Minibinder variants against a Roadblock/LAMTOR2 domain protein

The target is a Roadblock/LAMTOR2 domain-containing protein from Gammaproteobacteria.

Target sequence: MSTTCQDEIRSILRLLKTSTQSDIIGACVVSTDGYLMASQMSTEIDGDRFSSMCASLLALARQMLTEVDIGEMQQVMVMGSNGISVLTYAGQNSVLALTTSPKAIQGRVLMESKRAAREIRRILEGDE

Starting binder: MSKEEREEELRHHFKNAADALRNNGIEPDPDNPELLARIKKTAKDFFGYDDERVAKLVEYLRAQ

Folding the sequences together gives this model.
């Protein structure tokens, strides 16, 4: 990934944290093999470990959808007692991961995730 | 980017890929034929690796 693409993606992630009412506290873009492509997460979070966990979760989620025959994976939501993480495909091999506080409105987080993922896909894959 | 930087980035991809395999119960041991098949399938079907990159992943795992 070029330095320009990385900077554009970082700007999108930064805007997500500052311009939404979704109460987003962390954001990153991860390749499906667990490589951390861009990050706006707390420095206390191990980015490599988190990105590998994202890849593992998506792989298992895709297997589950295949098992029950309900189509291709689009999003995964993991709900904790103190927040929500949402993973959304941002192209064929890339995933946007957002983490929120417990005050986040789920529907808004899902919508903002899809919107941002579309922008990131455009940067990574172009208008092919 | 230098050749050395590209190789280091690729190793980083493979290190994280190995962790993802392990987290999903697939020991990244290419000397076991059943596991090798699962490693290749996961790399191609989920990680989006082409045949060349799958071969490089397997080579990396054998060197570990």

Every structure and binding outcome here is a computed prediction; none has been measured.

Design 1. His13→Gln changes the starting binder's first helix, where the histidine hydrogen-bonds to target Asp33 and rests against both Asp33 and Tyr35. The modelled interaction gets far weaker, and the starting binder remains the current lead. No reliable bound arrangement emerges. Glutamine can also form hydrogen bonds, so the shape of the histidine ring may matter to this target loop.

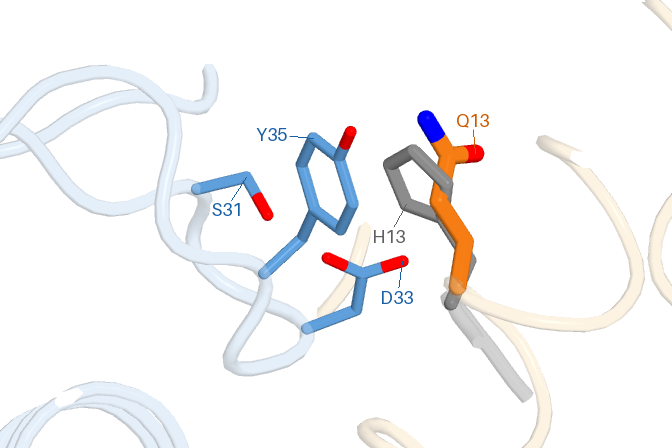
His13→Gln near target Asp33 and Tyr35, with the old side chain in gray, the new one in orange and target residues in blue. Dashes in these pictures mark polar contacts in a single prediction; the text goes by what most predictions agree on, which may be fewer bonds.

Design 2. His12→Phe, Asp19→Asn and Phe46→Gln are made together. Binder His12 lies against target Tyr35 and hydrogen-bonds to target Asp48, Asp19 grazes target Ser52, and Phe46, in the second helix, leans on target Ala59 and Arg62. The result is a poorer predicted binder and is set aside. Its placement is uncertain. Phenylalanine cannot keep the His12 hydrogen bond, which is one possible cost, but the three effects cannot be separated.

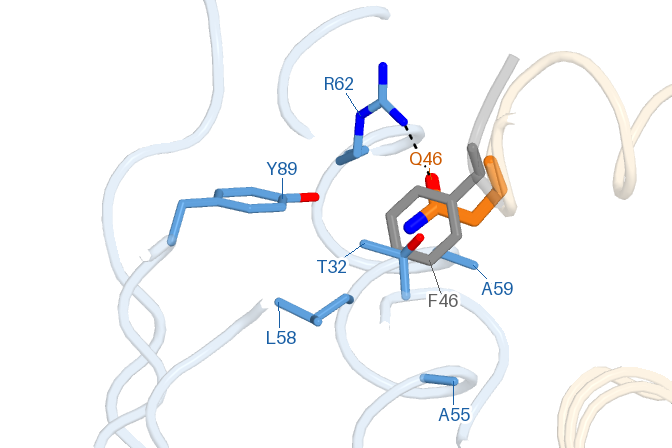
Phe46→Gln beside target Ala55, Ala59 and Arg62.

Design 3. His13→Met again replaces the ring that meets target Asp33 and Tyr35. This design is expected to be a much weaker binder than the current lead, and its contacts cannot be assigned. With both a polar and a nonpolar flexible side chain faring badly, the site probably favors a flat ring and a hydrogen-bond donor in one residue.

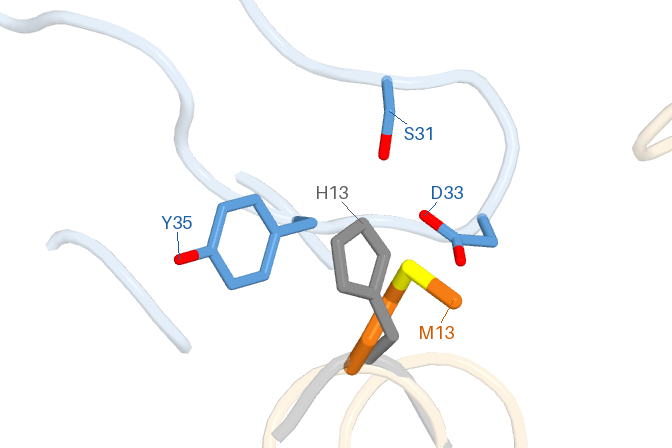
His13→Met, overlaid on the earlier design's pose, with target Asp33 and Tyr35.

Design 4. His13→Leu is paired with Phe46→Thr, altering the contacts with target Asp33 and Tyr35 and with target Ala59 and Arg62, respectively. The pair makes a far poorer predicted binder, and neither replacement is kept. The model finds no convincing complex. Leucine's inability to hydrogen-bond to Asp33 may contribute, though the threonine's share is unknown.

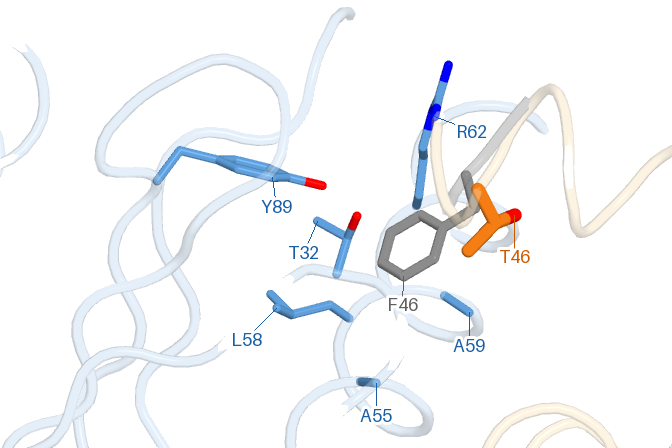
Phe46→Thr, overlaid on the earlier design's pose, near target Ala59 and Arg62.

Design 5. Phe46→Asp puts a short acidic side chain where the ring lies against target Ala59 and Arg62. The modelled interaction gets stronger, and this design becomes the current lead. Asp46 still touches Ala59, and adds a salt bridge to Arg62 and a hydrogen bond to target Gln63. Elsewhere, binder Asn16 gains contact with target Asp48, while binder Asn24 loses a hydrogen bond to target Ser56. A carboxylate likely suits this charged, polar stretch of target helix better than an aromatic ring does.

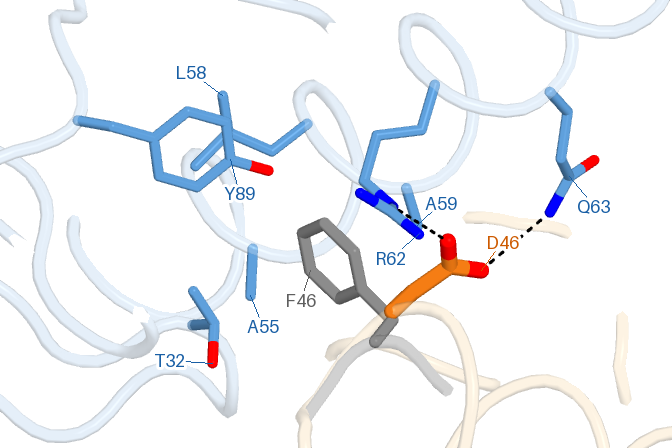
Phe46→Asp with target Ala59, Arg62 and Gln63.

Design 6. The replacements are His13→Asn, Asp46→Leu and Tyr49→Gln. Binder His13 and Tyr49, a loop residue, both hydrogen-bond to target Asp33, while Asp46 pairs with target Arg62 and Gln63. A much weaker binder is expected, so the current lead stands. No dependable pose shows what the new side chains do. Leucine cannot form the salt bridge, and shortening two partners of Asp33 may compound the loss.

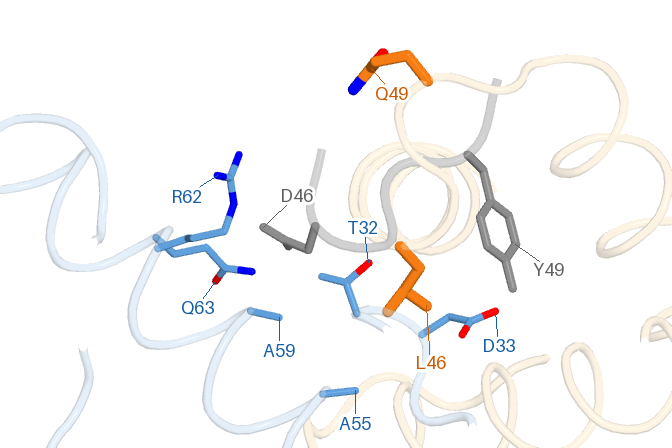
Asp46→Leu and Tyr49→Gln, overlaid on the earlier design's pose, with target Asp33, Arg62 and Gln63.

Design 7. Asn24→Leu, Asp45→Glu and Arg53→Lys change one residue in each binder helix. Asn24 touches target Ser56 and Leu60 and hydrogen-bonds to the Ser56 backbone. The Asp45 backbone bonds to target Arg62, and Arg53 forms a salt bridge with target Asp33. This is a better predicted binder, and all three replacements enter the current lead. Leu24 fits against target Ser56, Ala59 and Leu60, Glu45 keeps the backbone bond, and Lys53 only brushes Asp33. Nonpolar packing by the leucine plausibly outweighs the lost polar contacts, although it is not tested alone.

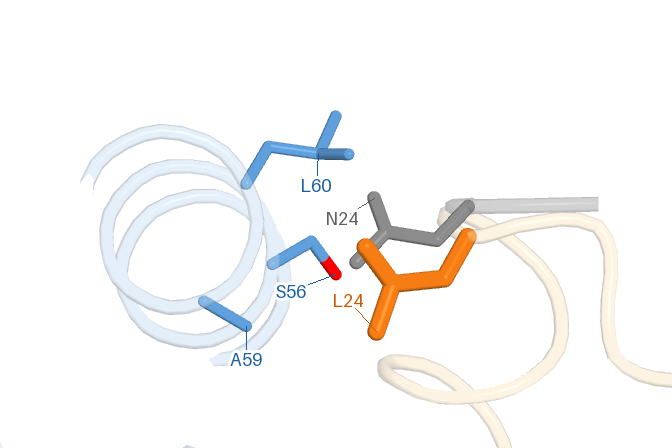
Asn24→Leu beside target Ser56, Ala59 and Leu60.

Design 8. Asn23→Gln lengthens a side chain that hydrogen-bonds to target Ser56, and Asp46→Val replaces the partner of target Arg62 and Gln63. The modelled interaction becomes much weaker, and both are dropped. The binder cannot be placed with confidence. Valine offers neither charge nor side-chain hydrogen bonds, and glutamine may overreach Ser56; either could be responsible.

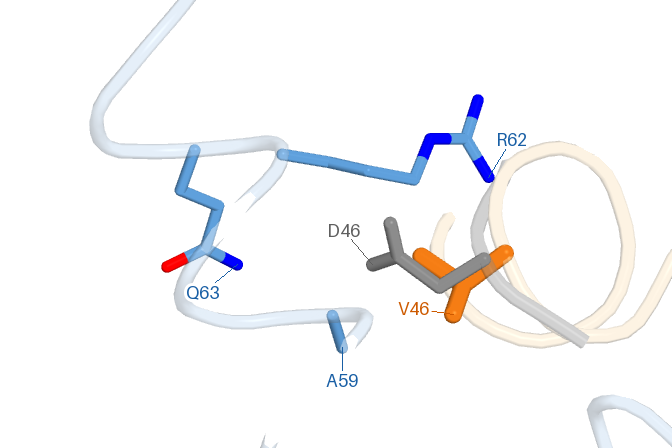
Asp46→Val with target Ala59, Arg62 and Gln63.

Design 9. Asp19→Asn, now alone, removes the charge from a residue that only skims target Ser52. Predicted binding is about the same, and the current lead keeps Asp19. Asn19 makes equally slight contact, suggesting that this charge matters little and that the loss in design 2 owes more to the other two replacements.

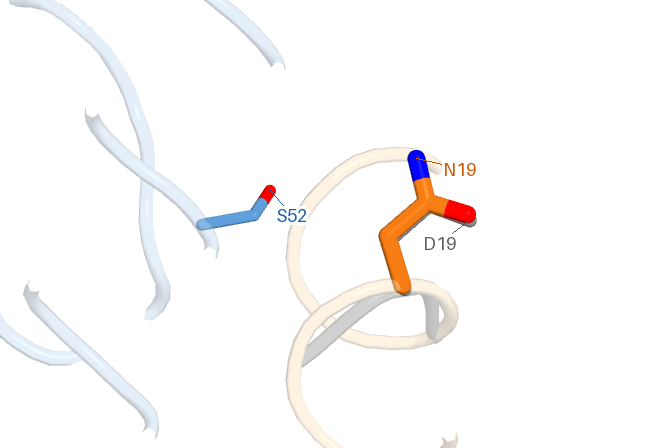
Asp19→Asn next to target Ser52.

Design 10. Glu45→Asp restores the shorter acid at a position whose backbone hydrogen-bonds to target Arg62. The modelled interaction is essentially unchanged, so Glu45 stays. Asp45 makes the same bond, and a main-chain contact presumably depends little on side-chain length.

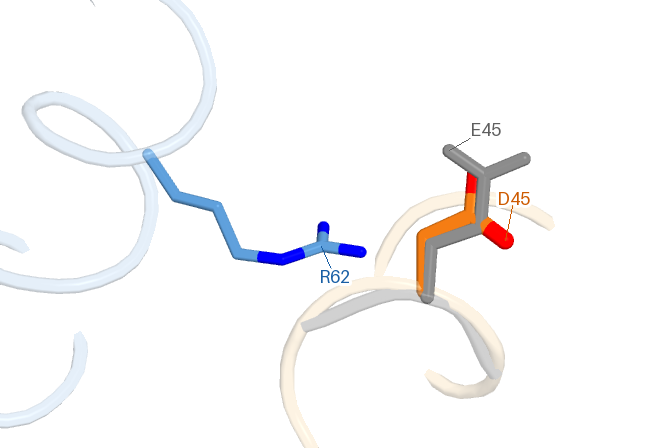
Glu45→Asp beside target Arg62.

Design 11. Glu45→Asp is combined with Leu57→Phe. Glu45 has its backbone bond to target Arg62, whereas Leu57, in the binder's third helix, has no lasting contact with the target. The design is expected to be a stronger binder and becomes the current lead, with both replacements. Asp45 now hardly reaches Arg62, and Phe57 makes no consistent target contact, so the contacts do not explain the gain. Since Glu45→Asp alone is neutral, Phe57 is the likely source, perhaps through packing within the binder.

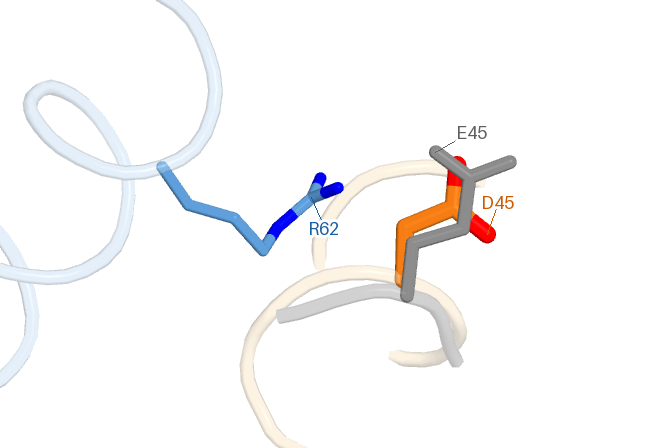
Glu45→Asp shown with target Arg62.

Design 12. Glu9→Val, His13→Arg and Asp45→Glu come together. Binder Glu9 rests on target Tyr35, His13 engages target Asp33 and Tyr35, and Asp45 lightly touches target Arg62. The outcome is a poorer predicted binder, leaving the current lead in place. Val9 and Arg13 both contact Tyr35, Arg13 forms a salt bridge with Asp33, and Glu45 regains the backbone bond to Arg62. These contacts look reasonable and do not clearly account for the decline, though arginine lacks histidine's close packing against Asp33.

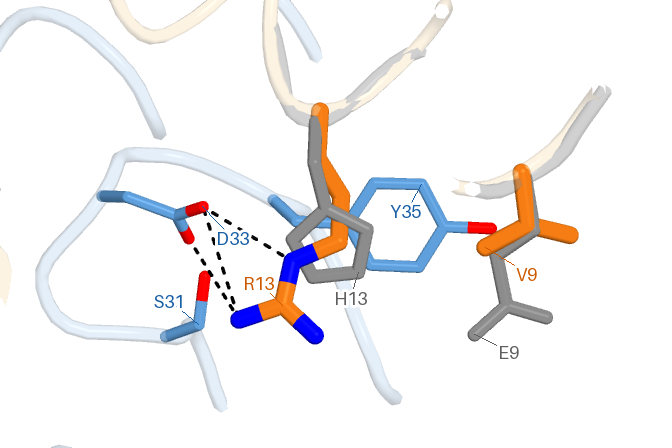
His13→Arg and Glu9→Val near target Asp33 and Tyr35.

Design 13. Glu9→Val alone exchanges the long acidic side chain lying on target Tyr35 for a short, branched one. The modelled interaction gets far weaker, and Glu9 is retained. No trustworthy pose results. Valine may cover the tyrosine less well or unsettle the first helix. The milder loss in design 12 suggests that the other replacements there partly compensate.

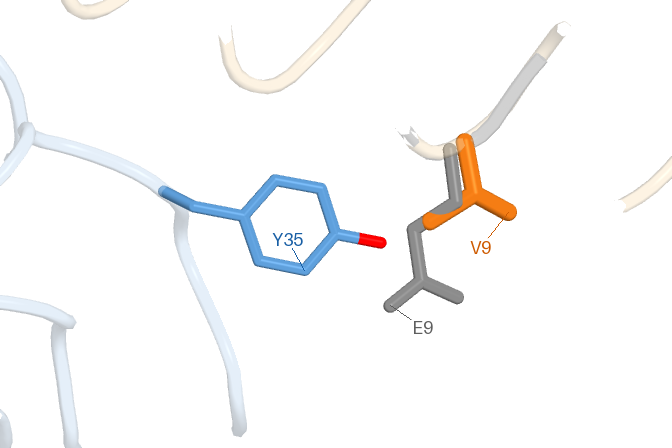
Glu9→Val, overlaid on the earlier design's pose, with target Tyr35.

Design 14. This design carries Ala17→Lys, Asp19→Gly and Asp45→Glu. Binder Ala17 shares a backbone-to-backbone hydrogen bond with target Asp33, while Asp19 and Asp45 only graze target Ser52 and Arg62, respectively. It is a much poorer predicted binder and is not carried forward. The bound geometry is unresolved. Lysine may crowd a place where the backbones come close, and glycine may loosen the helix; the exchange at position 45 seems a less likely cause, given design 10.

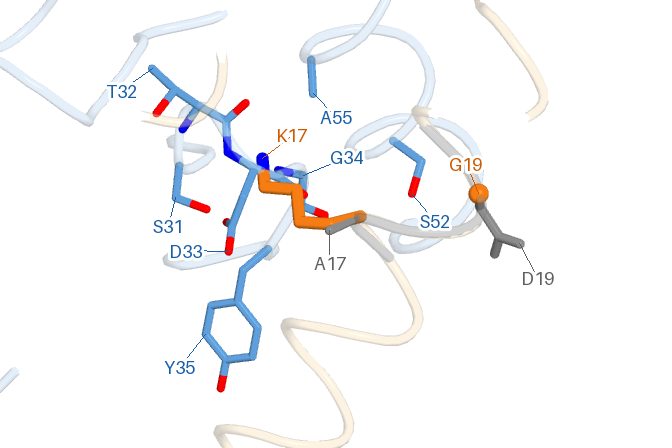
Ala17→Lys and Asp19→Gly, overlaid on the earlier design's pose, near target Asp33, Gly34 and Ser52.

Design 15. Asp46→Phe returns the original ring to the position facing target Ala59, Arg62 and Gln63, and Tyr49→Asn shortens a hydrogen-bond partner of target Asp33. The combination is expected to be a far weaker binder, and the current lead holds. Phe46 now lies against target Asp33 and Ala55, with its backbone bonding to target Thr32 and Asp33, while Asn49 has no stable target contact. Binder Leu24 also loses contact with Ala59, and binder Phe47 loses its bond to Thr32. The new contacts apparently cannot make up for those given up.

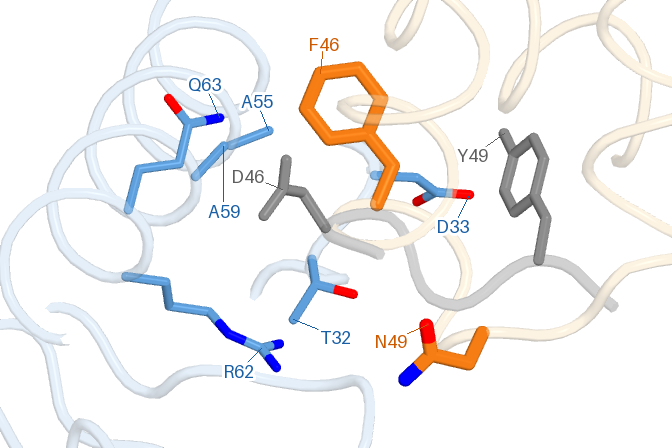
Asp46→Phe and Tyr49→Asn with target Thr32, Asp33, Ala55 and Arg62.

Design 16. Phe47→Pro replaces a second-helix residue that sits against target Asp33 and hydrogen-bonds through its backbone to target Thr32. A far poorer predicted binder results, so Phe47 stays. The model does not settle on a complex. Proline removes the aromatic ring and constrains the backbone, which probably distorts the helix where it meets the target loop.

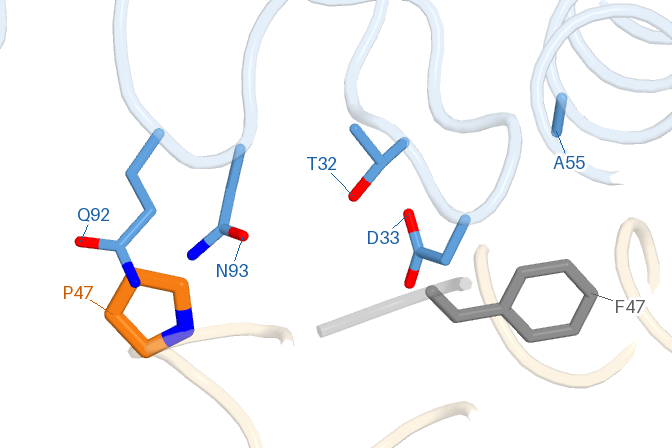
Phe47→Pro, overlaid on the earlier design's pose, near target Thr32 and Asp33.

Design 17. Glu9→Trp, Ala20→Asn and Asn23→Ile all fall in the binder's first helix. Glu9 contacts target Tyr35, while the Ala20 backbone and the Asn23 side chain hydrogen-bond to target Ser56. The modelled interaction gets much weaker, and none is kept. New contacts cannot be read reliably. Added bulk at positions 9 and 20 and the loss of a polar group at 23 are all possible causes.

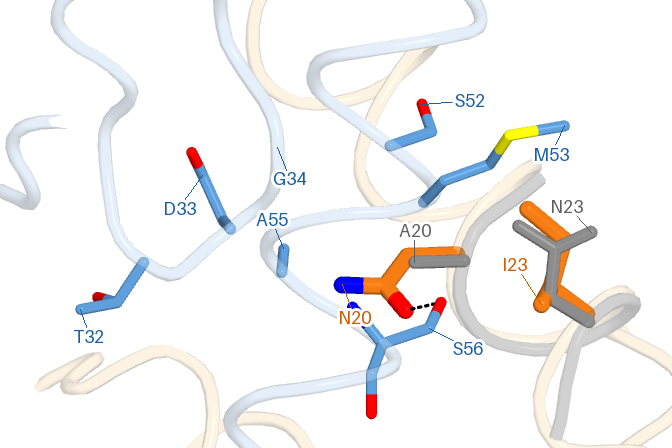
Ala20→Asn and Asn23→Ile near target Ser52, Ala55 and Ser56.

The best of the series is design 11, which is expected to be a far stronger binder than the start and has a confidently predicted interface. It differs from the start by Asn24→Leu, Phe46→Asp, Arg53→Lys and Leu57→Phe.

Final binder: MSKEEREEELRHHFKNAADALRNLGIEPDPDNPELLARIKKTAKDDFGYDDEKVAKFVEYLRAQ

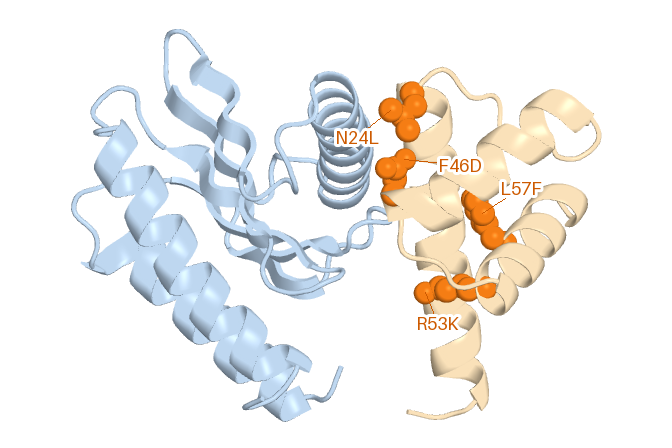
The final complex, with the target in pale blue, the binder in pale orange and side chains that differ from the start as orange spheres.

The predictions favor a binder that grips the target loop from Thr32 to Tyr35. Binder His13 and Tyr49 supply hydrogen-bonding rings to target Asp33, while Glu9, His12 and His13 cover target Tyr35. Binder Asn16, a small Ala17 and Phe47 add hydrogen bonds along the loop, and His12 and Asn16 also bond to target Asp48.

Along the target helix, the clearest preference is for aspartate at binder position 46, facing target Arg62 and Gln63. Binder Ala20 and Asn23 hold target Ser56. Leucine at binder position 24, against Ser56 and Ala59, and phenylalanine at 57, with no steady target contact, appear helpful on less direct evidence. Conservative exchanges at binder positions 19 and 45 are tolerated.

The predictions disfavor glutamine or methionine in place of His13, valine at 9 and proline at 47. Combined replacements also argue against giving up Asp46, shortening Tyr49 or enlarging the alanines at 17 and 20.